# A nanobody against a GCN5-related N-acetyltransferase

The target is a GCN5-related N-acetyltransferase, or possibly one domain of it: MAQPRLTIVPCTLAQANEYIRRYHRHHGPVRGHKFSLAVADESGQIRGVATIGRPVARGLDDGWTLEVTRVATDGCPNACSALYAAAWRAARALGYRRLVTYTLTTESGSSLLGAGYKCIGLAGGGTWNRPNCGRSRLDKHPLEKKLRWEVSDRRPYLQNEDVGGIIPNEA

The starting design is a nanobody (VHH): QVQLQESGGGLVQAGGSLRLSCAASGSISSALYMGWYRQAPGKQREFVAISLFDKTYYAGSVKGRFTISRDNAKNTVYLQMNSLEPEDTAVYYCNVDQSFREYWGQGTQVTVSA

Co-folded model of the target and the binder:
């Protein structure tokens, strides 16, 4: 069977959290939430969700940076990469310069690479985000080291001082 | 391919209002976002307003004066601009992101005289 055609669709925080609970036990509240996205197949079935908000690390919370704080899918091929790519496209459109997220050092970053993110390296602690791109995992995280992934717009005319007036706090 | 056509620009006195329209040549029902940007002479293009599905966001300089909306049946995005100021003078561009592709209109001029 061919891979399903995926479309990004609207998703409330409540809908995203409910979906995430199905694939992650003991999920805490999302800090600094800005928006949520879902991905659906041609039948309208939700195949994954993502939440995006302010960075947990205070050194990153500069008014220009967002973080993908949660990602969960049902294992649908390409669902994670579609969500990560759409998250960046939405964040950039809102005027943010950078979008970050984290994976455990033991997890594949293939969906992030496919979505154009770069691995920056190890980061101590950070968000409790534990992406679940197709498999349920016990949310028994240790304080393990994590990899930081980033995507940014390096075209200066899109990030000049005039765009800097774009509000991180939304109406 | 989606083509975007802005209309509704023109000359208006300060304190006045204009409504910009952006008509899309195809369905935009699955668009990730639709929005408006503007570029004044000698300046970089700047964000004005965006509709990320049903949530709306505004630049601080226009918040409370401008309203973005859309009519999915007509594949049209609107920008209602009230209490216009000379600083709002710019070419206004429509922007739509759909099917992982970004589309831009050619722009419509808005000129606000003192």
């Amino acid at each position: 069977m061919a891979q399903p055609r995926l479309t990004i669709v609207p998703c409330t925080l409540a809908q995203a959290n409910e979906y995430i609970r199905r694939y992650h036990r003991h999920h805490g509240p999302v800090r600094g939430h800005k928006f949520s996205l879902a991905v659906a197949d041609e039948s309208g079935q939700i195949r994954g969700v993502a939440t995006i908000g302010r960075p947990v690390a205070r050194g990153l919370d500069d008014g220009w940076t967002l973080e993908v704080t949660r990602v969960a899918t049902d294992g649908c091929p390409n669902a994670c990469s579609a969500l990560y790519a759409a998250a960046w496209r939405a964040a950039r459109a809102l005027g943010y310069r950078r979008l970050v997220t984290y994976t455990l050092t033991t997890e594949s970053g293939s969906s992030l690479l496919g979505a154009g993110y770069k691995c920056i390296g190890l980061a101590g602690g950070g968000t409790w985000n534990r992406p679940n791109c197709g498999r349920s995992r016990l949310d028994k995280h240790p304080l393990e080291k994590k990899l930081r992934w980033e995507v940014s717009d390096r075209r200066p005319y899109l990030q000049n001082e005039d765009v800097g007036g774009i509000i991180p706090n939304e109406a | 391919q989606v083509q975007l056509q802005e209309s509704g620009g023109g000359l208006v006195q300060a304190g006045g209002s204009l409504r910009l329209s952006c008509a899309a040549s195809g369905s935009i029902s699955s668009a990730l976002y639709m929005g408006w940007y503007r570029q004044a002479p000698g300046k970089q293009r700047e964000f004005v307003a965006i509709s990320l599905f049903d949530k709306t966001y505004y630049a601080g300089s226009v918040k409370g004066r401008f309203t973005i909306s859309r009519d999915n049946a007509k594949n049209t995005v609107y920008l209602q601009m009230n209490s216009l100021e000379p600083e709002d003078t710019a070419v206004y561009y429509c922007n739509v992101d759909q099917s992982f592709r970004e589309y831009w209109g050619q722009g419509t001029q808005v000129t606000v005289s003192a």

All structures and effects on binding described here are computed rather than measured. Residues are numbered sequentially along each chain, not by an antibody scheme.

The nanobody sits across a target helix and its neighbouring strands. In CDR1, L32 rests on target A86, and Y33 on target A90 and A93. In CDR2, I50 covers target A93 and L94, L52 meets target F35 and A90, and F53 lies on target I8, V9 and P10. Binder Y57 touches target L94 and hydrogen-bonds to the backbone of target K34.

In CDR3, D97 and E102 form salt bridges with target R89 and R92 respectively, while F100 leans on target I8 and A82. From the framework, Y37 hydrogen-bonds to the backbone of target A93, and Q44 touches target N160. Each candidate is made from, and compared with, the best design so far, called the working design.

1. D97->Q/F100->W is predicted to impair binding severely. The candidate has no reliable pose, so only the old contacts offer clues. Glutamine lacks the charge that pairs D97 with target R89, and tryptophan may be too bulky for the place F100 occupies against target I8 and A82. Either swap could be responsible.

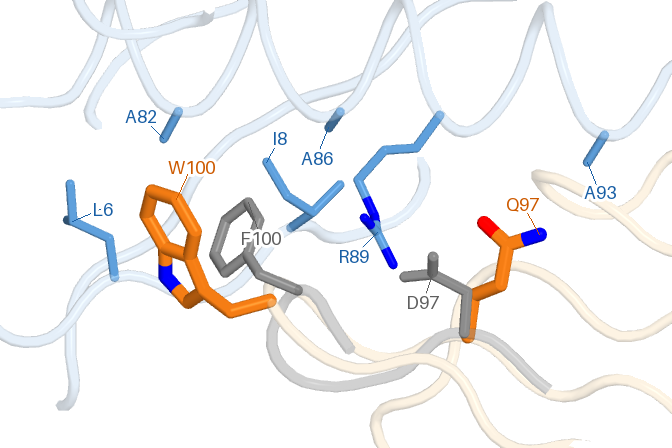
D97->Q/F100->W is laid onto the earlier pose near target I8, A82 and R89, with old side chains gray, new ones orange and target residues blue. Dashes in these pictures mark polar contacts in a single prediction; the text follows the consensus of the predictions, so the two can differ.

2. With I50->K/Y58->L, predicted binding falls sharply, and the nanobody cannot be placed with confidence. Binder Y58 has no lasting target contact, so suspicion falls on the lysine, which brings a charge to the nonpolar surface of target A93 and L94. The starting design remains the working design.

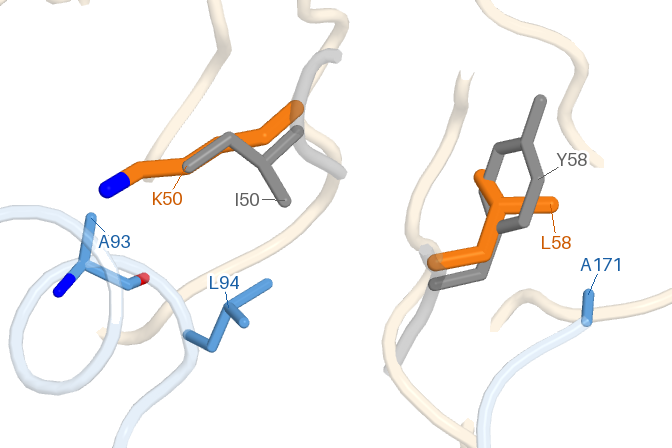
I50->K/Y58->L is overlaid on the earlier pose, with target A93, L94 and A171.

3. T56->L/Y57->F is predicted to improve binding, and both swaps enter the working design. Without the tyrosine hydroxyl, F57 loses the hydrogen bond to the backbone of target K34 but keeps its ring against target L94. Binder L56 grazes target A171, whereas threonine has no steady partner. The hydrogen bond thus appears dispensable, although the contacts do not show which swap brings the gain.

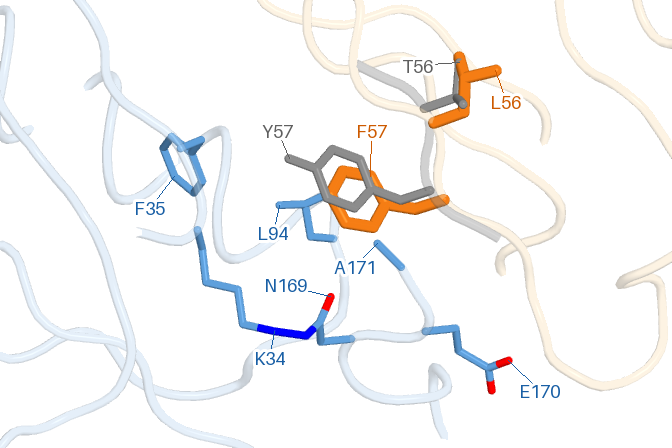
T56->L/Y57->F is shown with target K34, L94 and A171.

4. A large loss of predicted binding follows I50->Y/L52->I, and no dependable pose emerges. In the working design, I50 touches target A93, while L52 fits among target F35, A90 and L94. Tyrosine may crowd the helix, and isoleucine, branching nearer the backbone than leucine, may fill its space poorly despite being similarly nonpolar.

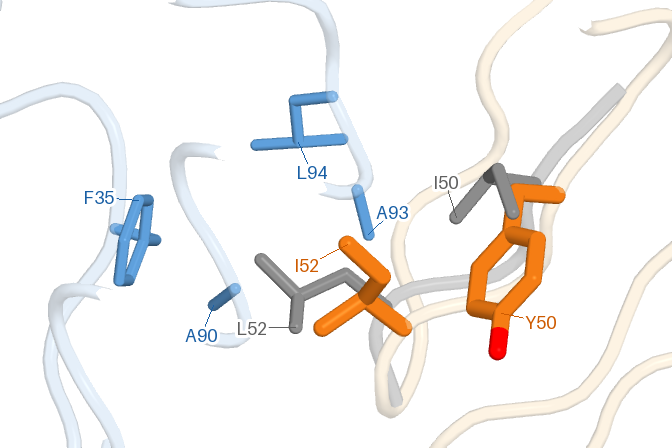
I50->Y/L52->I is placed on the earlier pose among target F35, A90, A93 and L94.

5. F53->K/R101->W is predicted to impair binding greatly, leaving the pose uncertain. Binder F53 covers a hydrophobic patch of target I8, V9, P10 and L37, while binder R101 only brushes target R89. Replacing the ring with a flexible, charged chain is the likelier cause, though the tryptophan may contribute.

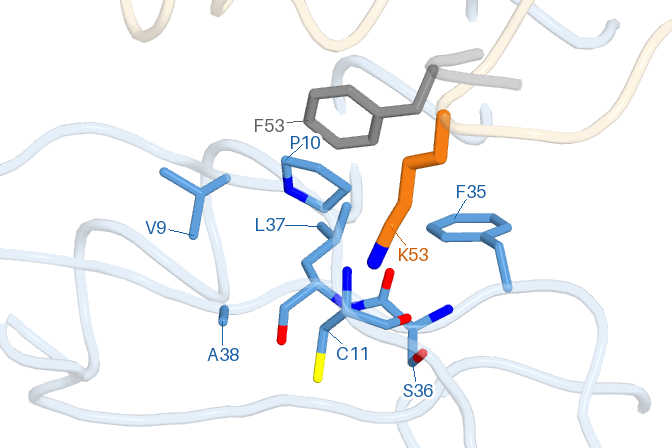
F53->K is superimposed on the earlier pose beside target V9, P10 and L37.

6. For L56->F/D97->K, modelled binding is far weaker, with no trustworthy pose. Binder L56 makes only glancing contact with target A171, but D97 supplies the salt bridge to target R89. Lysine would turn that attraction into repulsion. Together with candidate 1, this suggests that the negative charge matters.

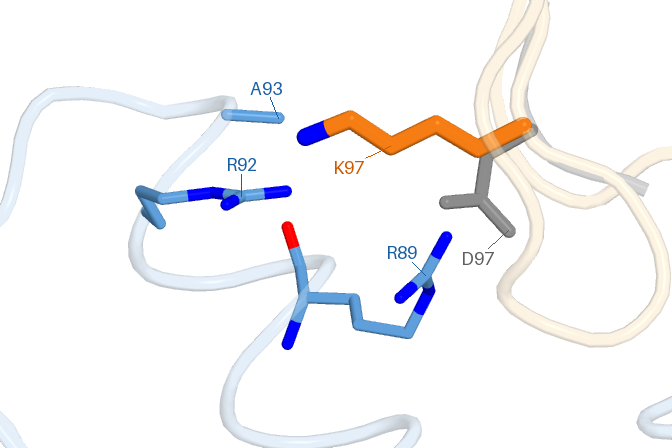
D97->K is set on the earlier pose near target R89, R92 and A93.

7. Predicted binding improves with M34->V/S99->D, and both swaps are carried forward. Neither position holds a steady target contact before or after. The pose shifts, however, and the backbone of binder F100 gains a hydrogen bond to target R89. The benefit may be indirect, arising from altered loop shape or from added negative charge facing an arginine-bearing helix.

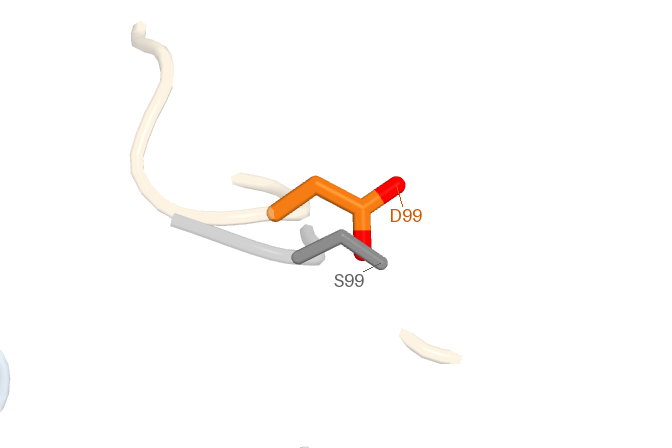
S99->D is shown with no target residue close enough to draw.

8. Y33->R/F53->L is predicted to impair binding heavily, and the candidate's placement is unresolved. Binder Y33 lies over target A90 and A93, whose small side chains leave room for a ring. Arginine would put positive charge there, near target R89 and R92. Leucine, meanwhile, offers less surface than F53 to target I8, V9 and P10.

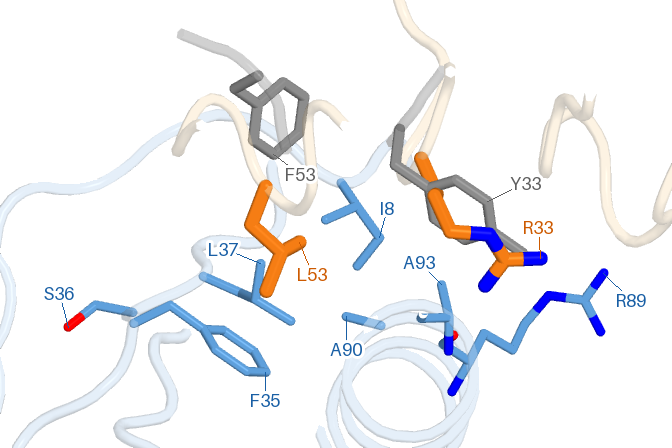
Y33->R/F53->L is laid onto the earlier pose with target I8, L37, A90 and A93.

9. Y33->A/L52->R weakens predicted binding drastically and gives no reliable pose. Alanine removes the ring that covers target A90 and A93, and arginine puts a long, charged chain where leucine meets target F35 and A90. Both swaps plausibly damage the same nonpolar region.

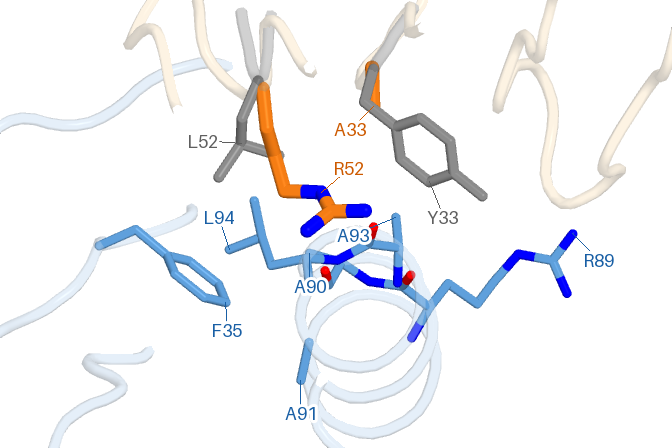
Y33->A/L52->R is overlaid on the earlier pose near target F35, A90 and A93.

10. S30->G/F100->Y is predicted to improve binding, and the candidate becomes the working design. Binder F100 lies against target I8, A82 and A86 and makes the backbone hydrogen bond to target R89; Y100 instead hydrogen-bonds to the backbone of target L6. As the pose shifts, binder L32 gains contact with target R89, and binder W104 with target Y157. The new hydroxyl is a plausible cause. Binder position 30 has no steady contact in either form, but glycine's flexibility could help CDR1 adjust.

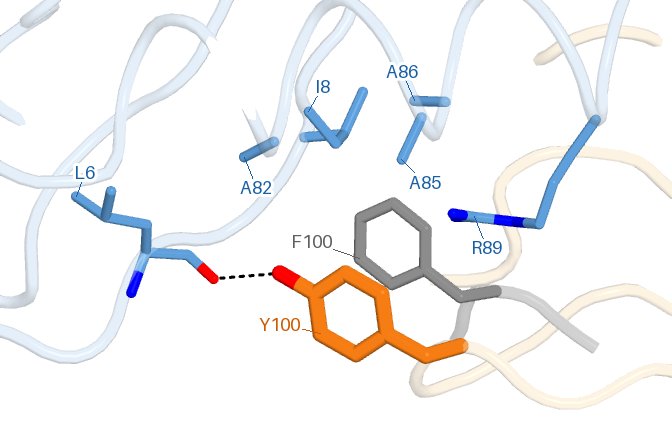
F100->Y is shown among target L6, I8, A82, A86 and R89.

11. A steep drop in computed binding accompanies Y33->D/F57->L, and the pose is indeterminate. In the working design, Y33 rests on target A93, and F57 spans target K34, L94 and P168. Aspartate is costly to bury against a methyl group, and leucine may not reach across the surface that phenylalanine covers.

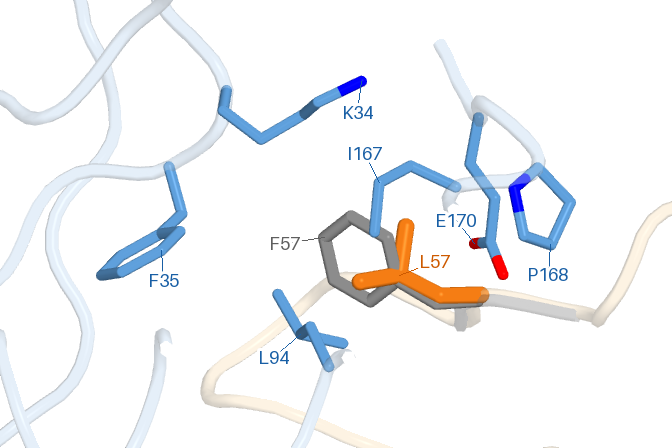
F57->L is placed on the earlier pose beside target K34, L94 and P168.

12. L52->T/Y100->V is predicted to impair binding severely, with no convincing pose. Threonine is shorter and more polar than the leucine that touches target F35 and A90. Valine has no side-chain group that can hydrogen-bond to the backbone of target L6. Either loss could account for the result.

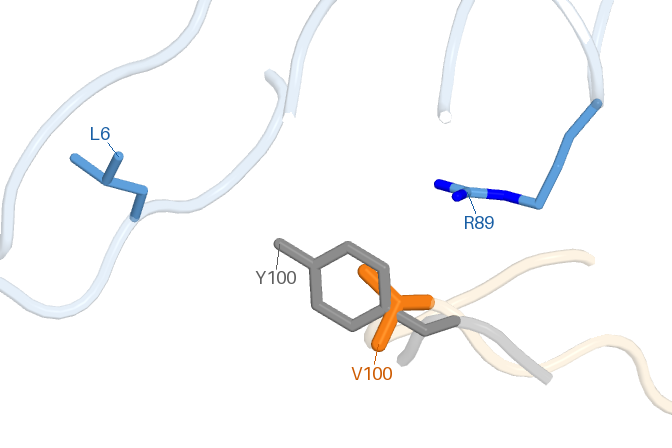
Y100->V is shown with target L6 and R89.

13. F53->W/Y100->R is predicted to impair binding, clearly though not drastically. Binder W53 keeps the contacts with target I8, V9 and P10 and adds target L37. Binder R100 gives up the hydrogen bond to target L6 and lies against target R89, a like charge. In the shifted pose, binder K55 reaches target F35, but binder L52 loses target A90 and binder W104 loses target Y157. These costs seem to outweigh the added packing; the effect of tryptophan alone is unknown.

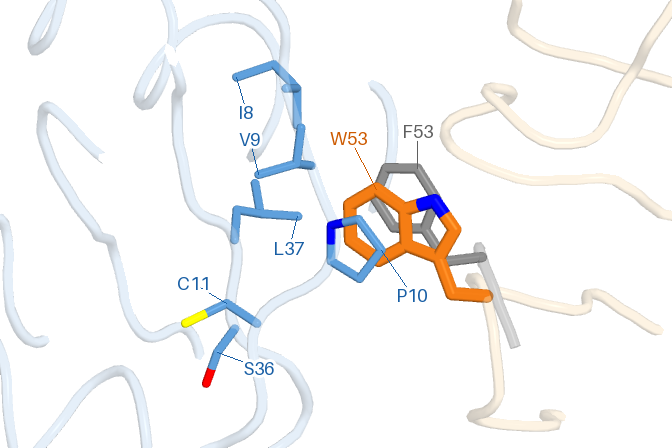
F53->W is shown with target I8, V9, P10 and L37.

14. With I50->Y/L56->Y, binding is expected to be much poorer, and the nanobody has no secure placement. Binder I50 sits against target L94, while L56 merely skims target E170. The tyrosine at binder position 50 is shared with candidate 4, strengthening the inference that a large ring fits badly there.

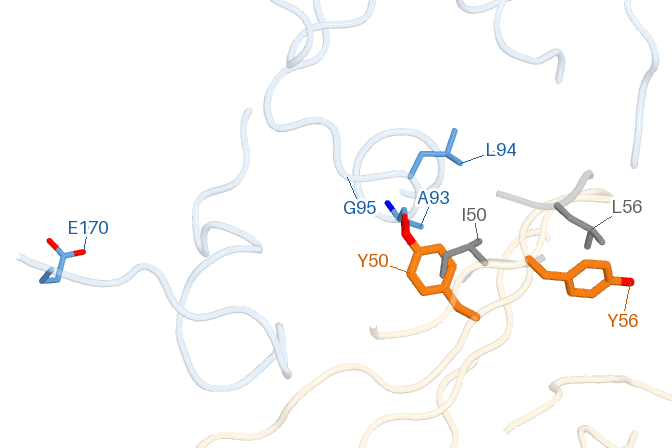
I50->Y/L56->Y is shown near target A93, L94 and E170.

15. I50->L/L52->F is predicted to impair binding greatly, so the working design stands. Binder L50 keeps target L94 and adds target A93, while F52 keeps target F35 and A90 and adds target L37. The pose shifts, and binder W104 parts from target Y157. These contacts do not readily explain so large a loss.

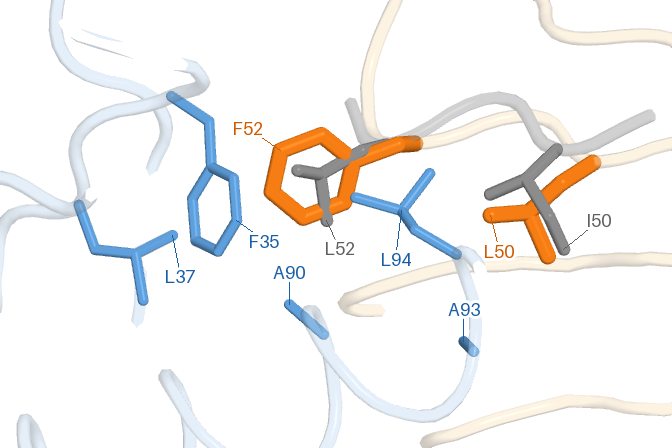
I50->L/L52->F is shown among target F35, L37, A90, A93 and L94.

The best design overall is candidate 10, which carries S30->G/M34->V/T56->L/Y57->F/S99->D/F100->Y. It is predicted to bind far better than the starting design, and its interface is modelled with confidence.

Its sequence is: QVQLQESGGGLVQAGGSLRLSCAASGSISGALYVGWYRQAPGKQREFVAISLFDKLFYAGSVKGRFTISRDNAKNTVYLQMNSLEPEDTAVYYCNVDQDYREYWGQGTQVTVSA

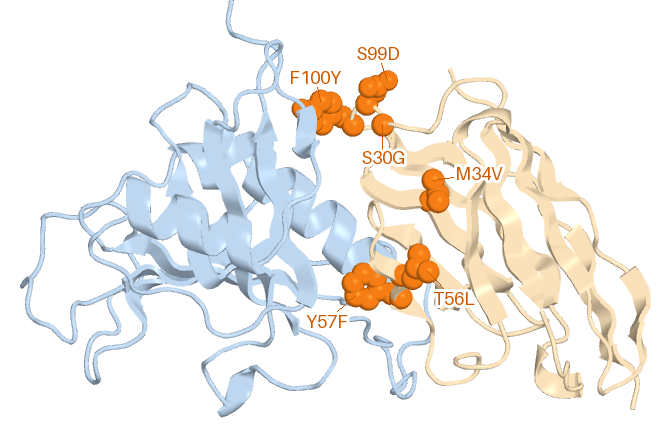
The whole final complex is shown with the target pale blue, the binder pale orange and the side chains that differ from the start as orange spheres.

Against this target, the predictions favor a closely fitted nonpolar centre. On the binder, that means I50 against target L94, L52 against target F35 and A90, and aromatic rings around them: Y33 over target A93, F53 on target I8 to P10, and F57 across target K34, L94 and P168. Binder L32 and framework residues Y37, Q44, F47 and W104 extend the contact, though their importance is untested.

The favored polar partners are acidic D97 and the untested E102, facing target R89 and R92, and Y100, hydrogen-bonded to the backbone of target L6. Candidates fare poorly when they bring charge into the nonpolar centre, remove its rings, reshape binder positions 50 and 52, or give up the acid at binder position 97. Because the swaps come in pairs, each preference remains an inference. The predicted gains come from preserving that centre while adjusting aromatic hydroxyls and positions with little direct contact.